# Designing a minibinder for DNA polymerase III subunit theta

The target is DNA polymerase III subunit theta from Gammaproteobacteria.

Target sequence: MNIANLTQEEKDKINVDLAASGVAYKERLNMPVVASEVERQQPAHLREYFNERLVFYRDRSEKLPDGKSVQYLKKEKYINCDKL

Starting binder: MKKETTKERAIRLWDAFDKLRAELKKGVQDGDDKKVAEALEQFRELAAEAEEQGDPELAAAAEDAIEIVE

Structure prediction before any mutation:
């Protein structure tokens, strides 16, 4: 594993990719997430990359069968996570 | 001792996913190869548990995190 040898740009792209994946799966489960707010948290020059990855993960998320998480988390209307 | 419900397990596993994602992101930013490797192994364990429990969304999420970094 050569993470230590990555440039800052490469590290930033990894973290942008992880953020996009997280948004797609939270959206499927009706968890509190706002895609545009997550996008604004990304480096400005990587926001187009973020949106491209988000489209990819949303598409994969749509192709997944409904499982236990969808059944229990969506059915509960997802408890508002307003506790801090 | 009462056993964990299916709902409680789903909440617990997604909570673990969020914590692992945060640790993975920090390991990447710090260039900490050991931290990243440990997080990836835990993602693999999480994916296996998710498949066993019939949770393809969590399994896919964990597998995607692994593919992003590897």
């Amino acid at each position: 594993m050569n993470i230590a040898n990555l440039t800052q740009e490469e590290k930033d792209k990894i973290n942008v990719d992880l953020a996009a994946s997280g948004v797609a799966y939270k959206e499927r489960l009706n968890m509190p997430v706002v895609a545009s707010e997550v996008e604004r948290q990304q480096p400005a020059h990587l926001r187009e990359y973020f949106n491209e990855r988000l489209v990819f993960y949303r598409d994969r998320s749509e192709k997944l069968p409904d499982g236990k998480s969808v059944q229990y988390l969506k059915k509960e209307k997802y408890i508002n996570c307003d506790k801090l | 001792m009462k056993k964990e419900t299916t709902k409680e397990r789903a909440i617990r596993l997604w909570d673990a996913f969020d914590k692992l994602r945060a640790e993975l992101k920090k390991g990447v930013q710090d260039g900490d190869d050991k931290k990243v490797a440990e997080a990836l192994e835990q993602f693999r364990e999480l994916a296996a548990e998710a498949e066993e429990q019939g949770d393809p969304e969590l399994a896919a999420a964990a597998e995607d995190a692994i593919e992003i970094v590897e």

All structures and binding effects here are computed, and none has been tested experimentally.

## Trial 1

What does D18->N + Q29->E do to the starting binder, our first incumbent (the best design so far)?

Result: Predicted binding is essentially unchanged. Both swaps lie in binder helix 1. N18 loses a marginal contact with target K26, and E29 gives up hydrogen bonds to target Q8 and D12, which suggests those bonds contribute little. Neither swap is kept.

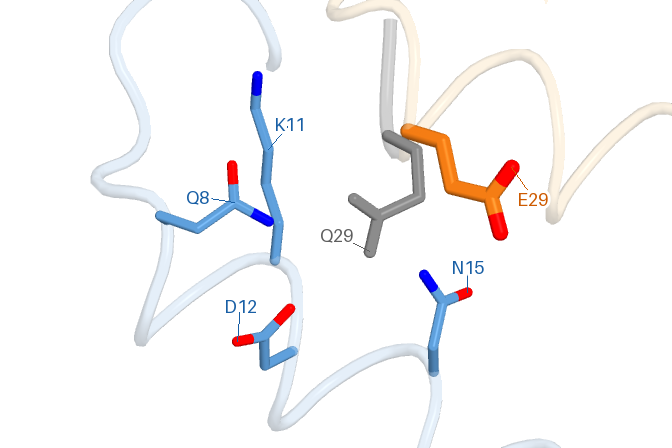
Binder Q29->E near target Q8, K11, D12 and N15, with the old side chain gray, the new one orange and target residues blue. Here and below, any dashes link polar atoms that lie close in one sampled model; the description keeps to bonds found in a majority of the models.

## Trial 2

How does W14->F + Q29->F fare in helix 1?

Result: The variant is expected to be a weaker binder and is dropped. F14 still packs against target Y25 and L29 and adds M31, but it cannot make tryptophan's hydrogen bond to target S69. F29 only grazes the target, so either swap could be responsible.

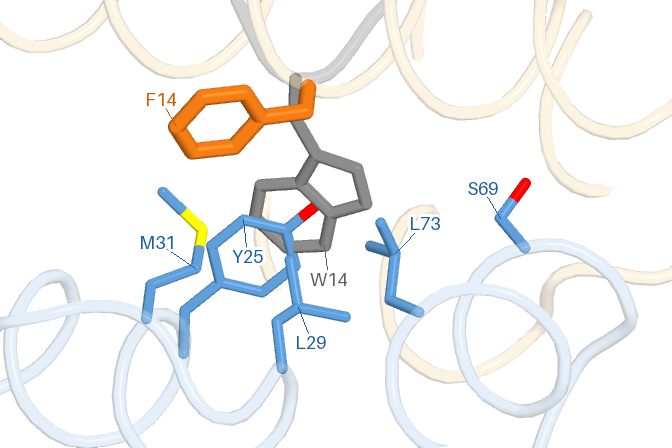
Binder W14->F among target Y25, L29, M31, S69 and L73.

## Trial 3

What follows from R21->H + E57->V, in helices 1 and 3?

Result: A large predicted gain makes this the incumbent. Binder R21 sat near target K26, also positive, whereas H21 packs against target L18 and hydrogen-bonds to its backbone. Binder E57 had a salt bridge to target R28 but lay near negative D66; V57 rests against target Y25 and R28. Relief of two like-charge repulsions may explain the gain, though the swaps' shares are unknown.

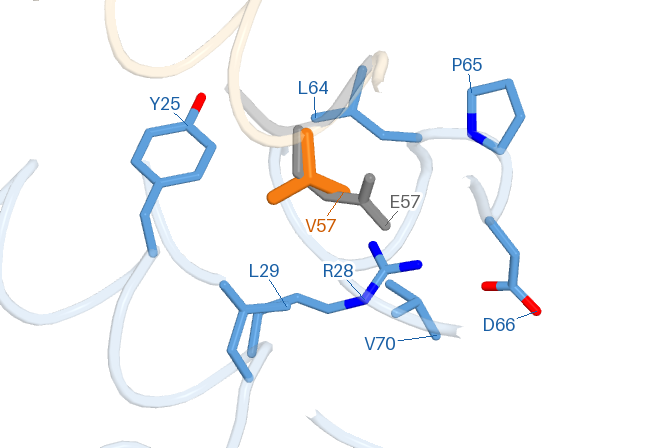
Binder E57->V near target Y25, R28, L29 and D66.

## Trial 4

What happens with V28->Q + D64->W, in helices 1 and 3?

Result: The variant is predicted to bind far worse, and its placement on the target is too uncertain to read contacts from. In the incumbent, which stays, V28 nestles against target K11, I14 and N15. Its D64 hydrogen-bonds to target Y25 and forms a salt bridge with R60.

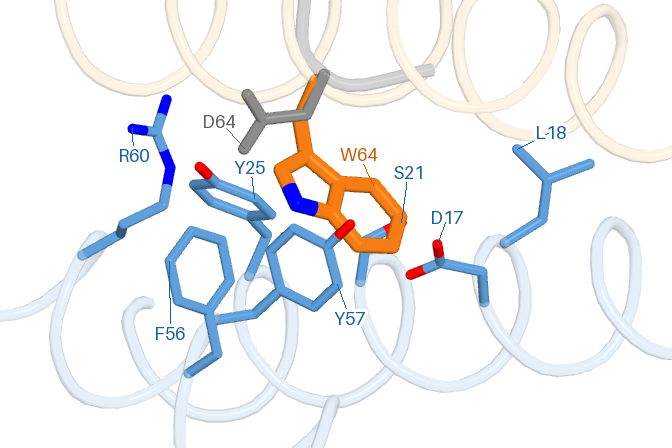
Binder D64->W, laid onto the incumbent's pose, near target Y25, Y57 and R60.

## Trial 5

Does D30->Y + D33->S make a difference where helix 1 gives way to helix 2?

Result: No clear change is predicted, and the incumbent stays. Binder D30 had no stable contact, and Y30 merely brushes target K11. Binder D33 hydrogen-bonded to the backbone of target I3 and A4, at the start of a helix. S33 bonds to target N2 instead, apparently an adequate substitute.

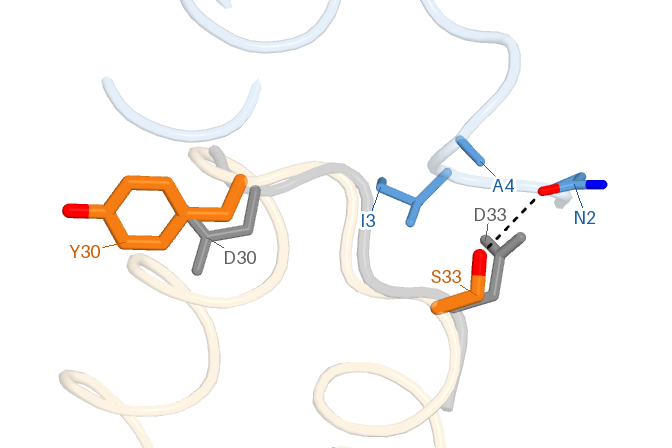
Binder D33->S and D30->Y, with target N2, I3 and A4.

## Trial 6

What is the effect of W14->E + A65->H, in helices 1 and 3?

Result: The pair is predicted to stabilize the complex, and both swaps are carried forward. Binder W14 touched target L29, S69 and L73; E14 instead meets M31 and forms a salt bridge with K77. H65 packs against target L18 and S21, where alanine hardly reached. Binder F17 also settles against target K26 and M31, while H21's contacts fade. The charge pair and the new packing may both help.

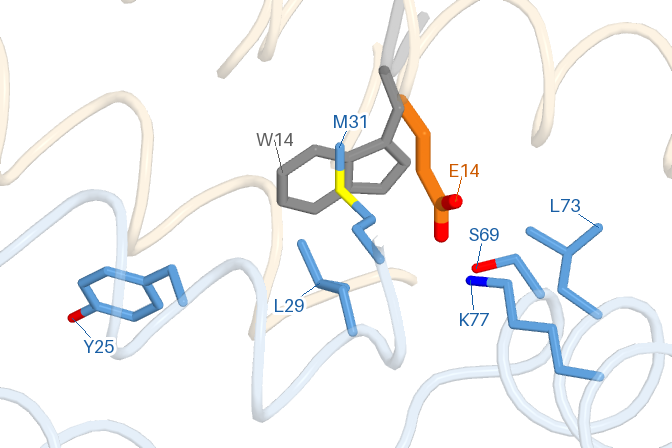
Binder W14->E near target L29, M31, S69, L73 and K77.

## Trial 7

How does helix 1 respond to A10->H + F17->K?

Result: A large predicted loss leaves the incumbent in place. H10 gains a hydrogen bond to target S69, which alanine only skimmed. K17, however, loses the phenyl ring's packing against target K26 and M31. Putting a positive charge near that lysine may add to the cost.

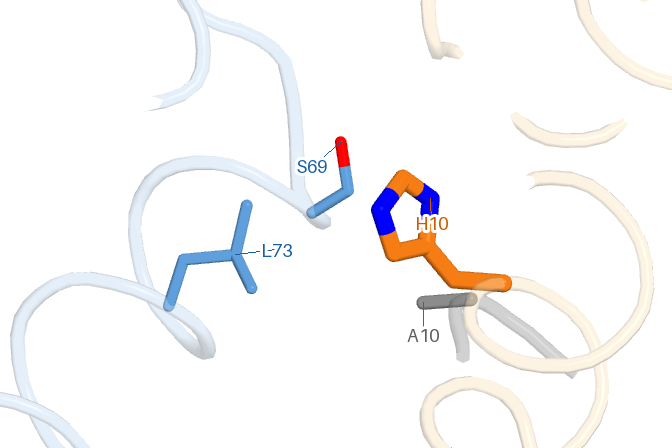
Binder A10->H beside target S69 and L73.

## Trial 8

What comes of F17->G + I68->N, in helices 1 and 3?

Result: This is expected to be a much weaker binder and is discarded. N68 retains isoleucine's packing against target D17 and L18 and adds hydrogen bonds to S21, Y57 and the D17 backbone. G17 makes no lasting contact. Losing the ring is a plausible cause, and glycine may also loosen the helix.

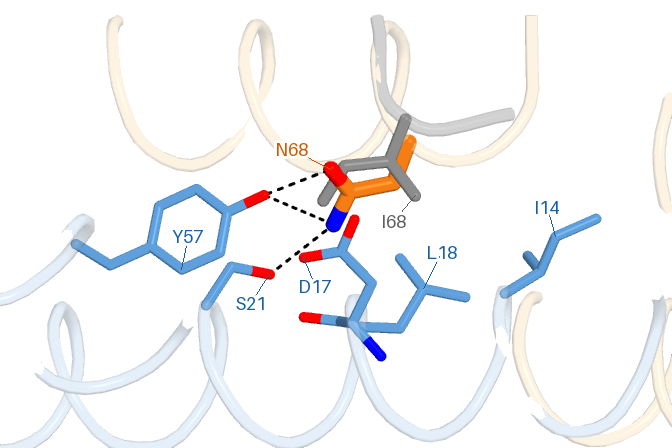
Binder I68->N near target D17, L18, S21 and Y57.

## Trial 9

What does V28->W + D64->Y do?

Result: It is predicted to destabilize the complex greatly, so the incumbent stands. W28 touches the same target residues as valine and adds a hydrogen bond to the K11 backbone, but binder D33 loses part of its hold on the target's N-terminus. That may reflect crowding by the ring. Y64 still touches target R60 but lacks aspartate's salt bridge and its hydrogen bond to Y25.

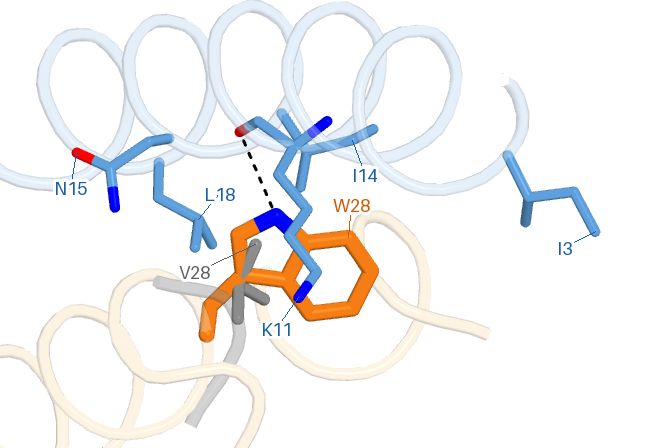
Binder V28->W near target I3, K11, I14 and N15.

## Trial 10

How does H21->Q + D55->T compare with the incumbent?

Result: The variant is predicted to bind worse and is not kept. Q21 hydrogen-bonds to target K26 and the L18 backbone, where histidine made only glancing contact. In the loop before helix 3, T55 loses aspartate's hydrogen bond to target S69. Binder F17 and D18 also slip off target M31, so the new bonds may not repay what is lost.

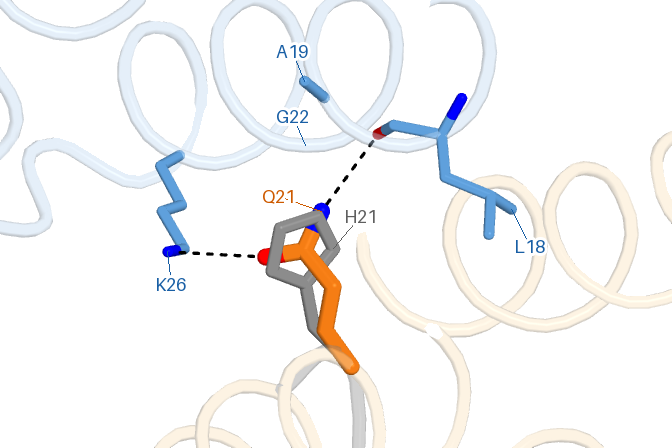
Binder H21->Q near target L18, G22 and K26.

## Trial 11

And what of H21->N + D55->A?

Result: The outcome is a predicted loss, and the incumbent remains. N21 only brushes target L18 and G22, A55 cannot make the side-chain hydrogen bond to target S69, and binder F17 again leaves target M31. Because both positions change together here and in trial 10, their effects cannot be separated.

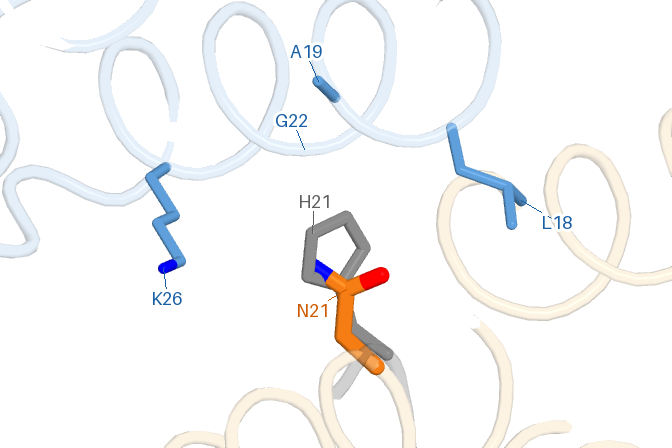
Binder H21->N near target L18, G22 and K26.

## Trial 12

What happens with E14->M + D33->E?

Result: A weaker binder is expected, so both swaps are dropped. M14 packs against target M31, S69 and L73 but forfeits the salt bridge to K77. The longer E33 bonds to target N2 and the A4 backbone but loses I3, and binder V36 leaves target M1. Either the missing charge pair or the shifted N-terminal contacts could account for this.

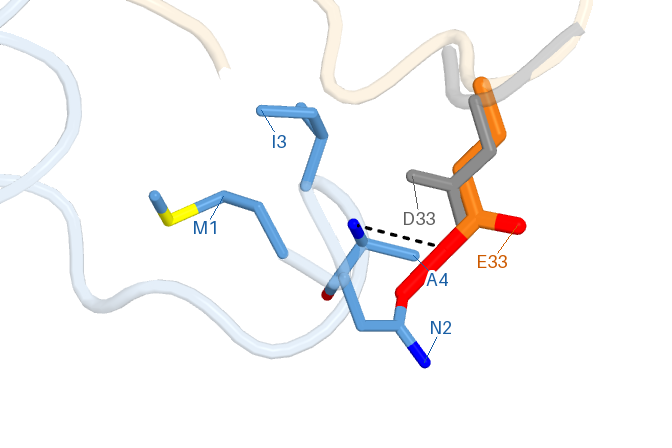
Binder D33->E beside target M1, N2, I3 and A4.

## Trial 13

What is the effect of D55->E + I68->G?

Result: The variant is predicted to bind about as well as the incumbent, which stays. E55 preserves hydrogen bonding to target S69 and adds packing against G67. G68 gives up most of isoleucine's contact with target D17, L18 and Y57. Either that packing is dispensable or gains elsewhere offset it.

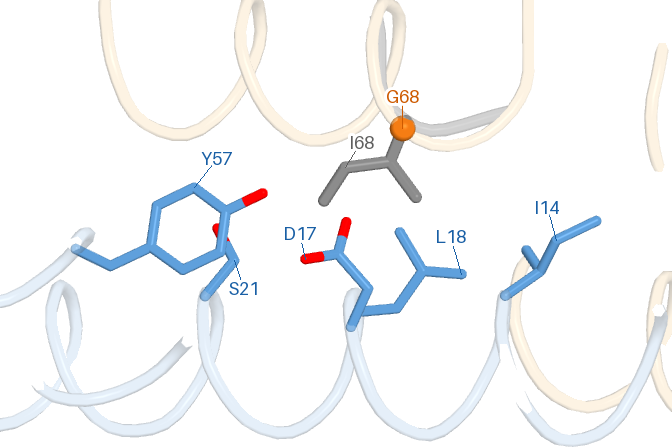
Binder I68->G near target I14, D17, L18 and Y57.

## Trial 14

How does V28->Y + L40->K fare, in helices 1 and 2?

Result: A large loss is predicted, and the pair is rejected. Y28 shifts from target K11 and N15 toward I3 and L18, keeping I14. Charged K40 loses leucine's hydrophobic contact with target M1, as does neighboring binder V36. All three larger replacements for V28 accompany large predicted losses, suggesting limited room, though none was tried alone.

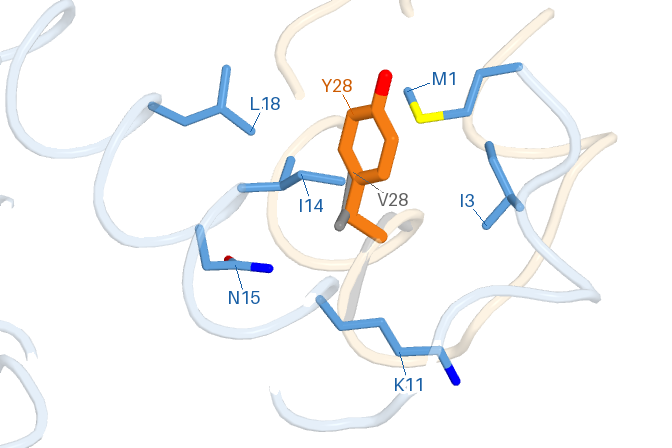
Binder V28->Y near target I3, K11, I14, N15 and L18.

## Trial 15

What does D55->S + D64->W change?

Result: Predicted binding stays about level, and the incumbent is retained. S55 only grazes target S69, so a firm hydrogen bond there seems optional. W64 trades aspartate's polar bonds for broad packing against target S21, Y57, R60, S61 and L64. Binder F17 moves from target K26 and M31 to Y25. Since W64 is tolerated here, V28->Q becomes the likelier cause in trial 4.

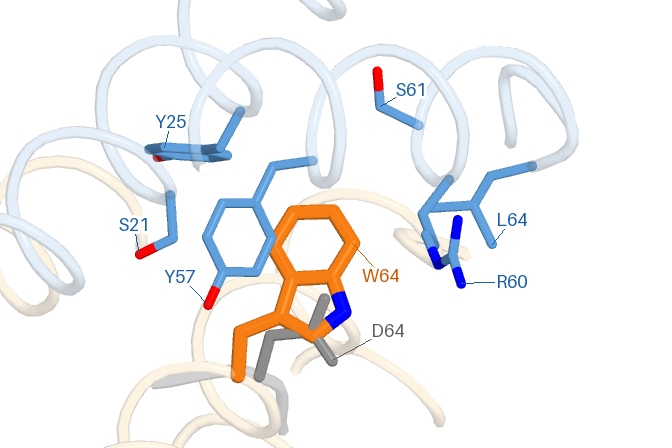
Binder D64->W against target S21, Y57, R60, S61 and L64.

## Trial 16

What follows from F17->Q + A60->Y?

Result: The swaps are predicted to destabilize the complex severely and are not kept. In helix 3, Y60 maintains alanine's contact with target Y25 and reaches L64 too. Polar Q17 finds no steady partner in place of target K26 and M31, which again points to the lost ring, although the bulk of Y60 could contribute.

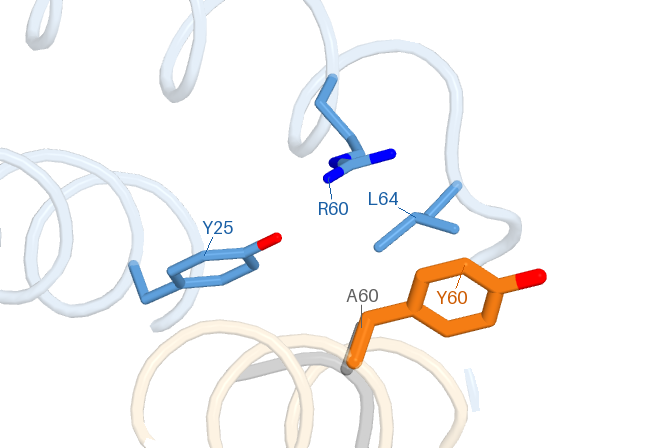
Binder A60->Y near target Y25, R60 and L64.

## Trial 17

How does F17->I + K25->E perform in helix 1?

Result: The variant is predicted to bind much worse, leaving the incumbent unchanged. I17 packs against target Y25 rather than K26 and M31, while binder A60 and D64 lose Y25. E25 keeps lysine's packing against target N15 and L18 but drops a hydrogen bond to the N15 backbone. Hydrophobicity alone may not be enough at position 17.

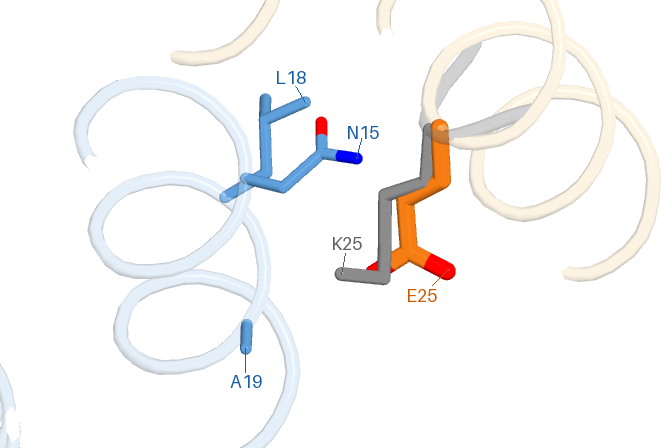
Binder K25->E beside target N15, L18 and A19.

## Trial 18

What happens with D33->Y + V57->I?

Result: This is a predicted loss, and the incumbent holds. I57 keeps valine's contacts with target R28 and L29 and adds L64, P65 and D66. Y33 loses aspartate's hydrogen bonds to the backbone of target I3 and A4, and binder V36 leaves target M1. As in trial 12, a larger residue at 33 may fit poorly.

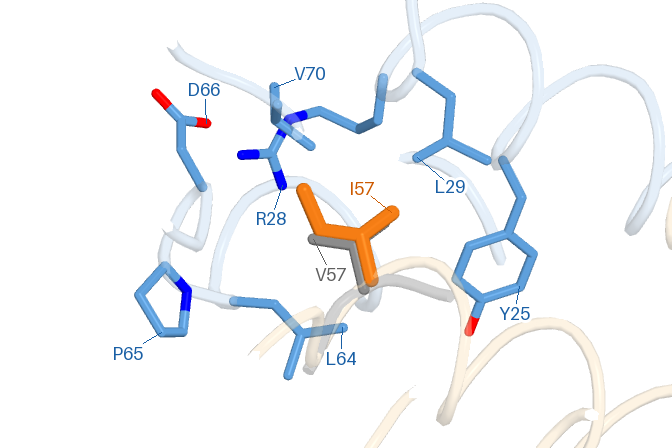
Binder V57->I near target R28, L29, L64, P65 and D66.

## What the target wants from a binder

The best design comes from trial 6 and carries W14->E + R21->H + E57->V + A65->H. It is predicted to bind far better than the starting binder, with a confidently modeled interface.

Final binder: MKKETTKERAIRLEDAFDKLHAELKKGVQDGDDKKVAEALEQFRELAAEAEEQGDPVLAAAAEDHIEIVE

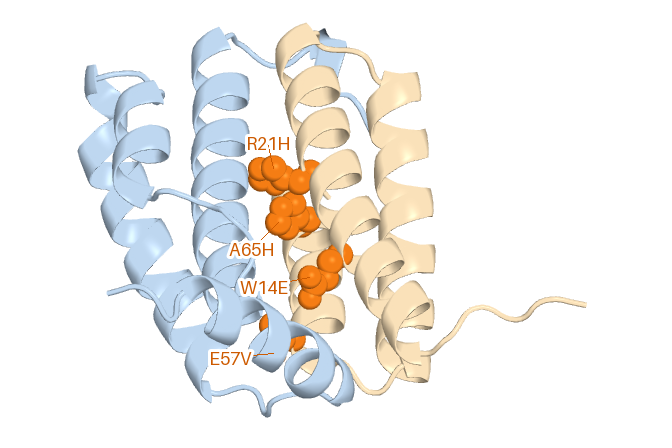
The final complex, with the target pale blue, the binder pale orange and side chains that differ from the start as orange spheres.

The predictions most consistently favor two residues in binder helix 1: aromatic F17 against target K26 and M31, and compact, hydrophobic V28 against target K11, I14 and N15. Every variant replacing either shows a large predicted loss, though always alongside a second swap.

They also favor an acid at binder position 14 to pair with target K77, histidine at 21, valine at 57 against target R28 and L29, and histidine at 65 against target L18 and S21. The target's N-terminus appears to suit a short polar residue at binder position 33, with hydrophobic V36 and L40 covering target M1. Binder positions 55, 64 and 68 touch the target but accept some substitutions.

The modeled outcomes argue against positive charge near target K26, negative charge near target D66, and larger side chains at binder positions 28 and 33. Extra hydrogen bonds or contacts do not, by themselves, foretell a predicted gain.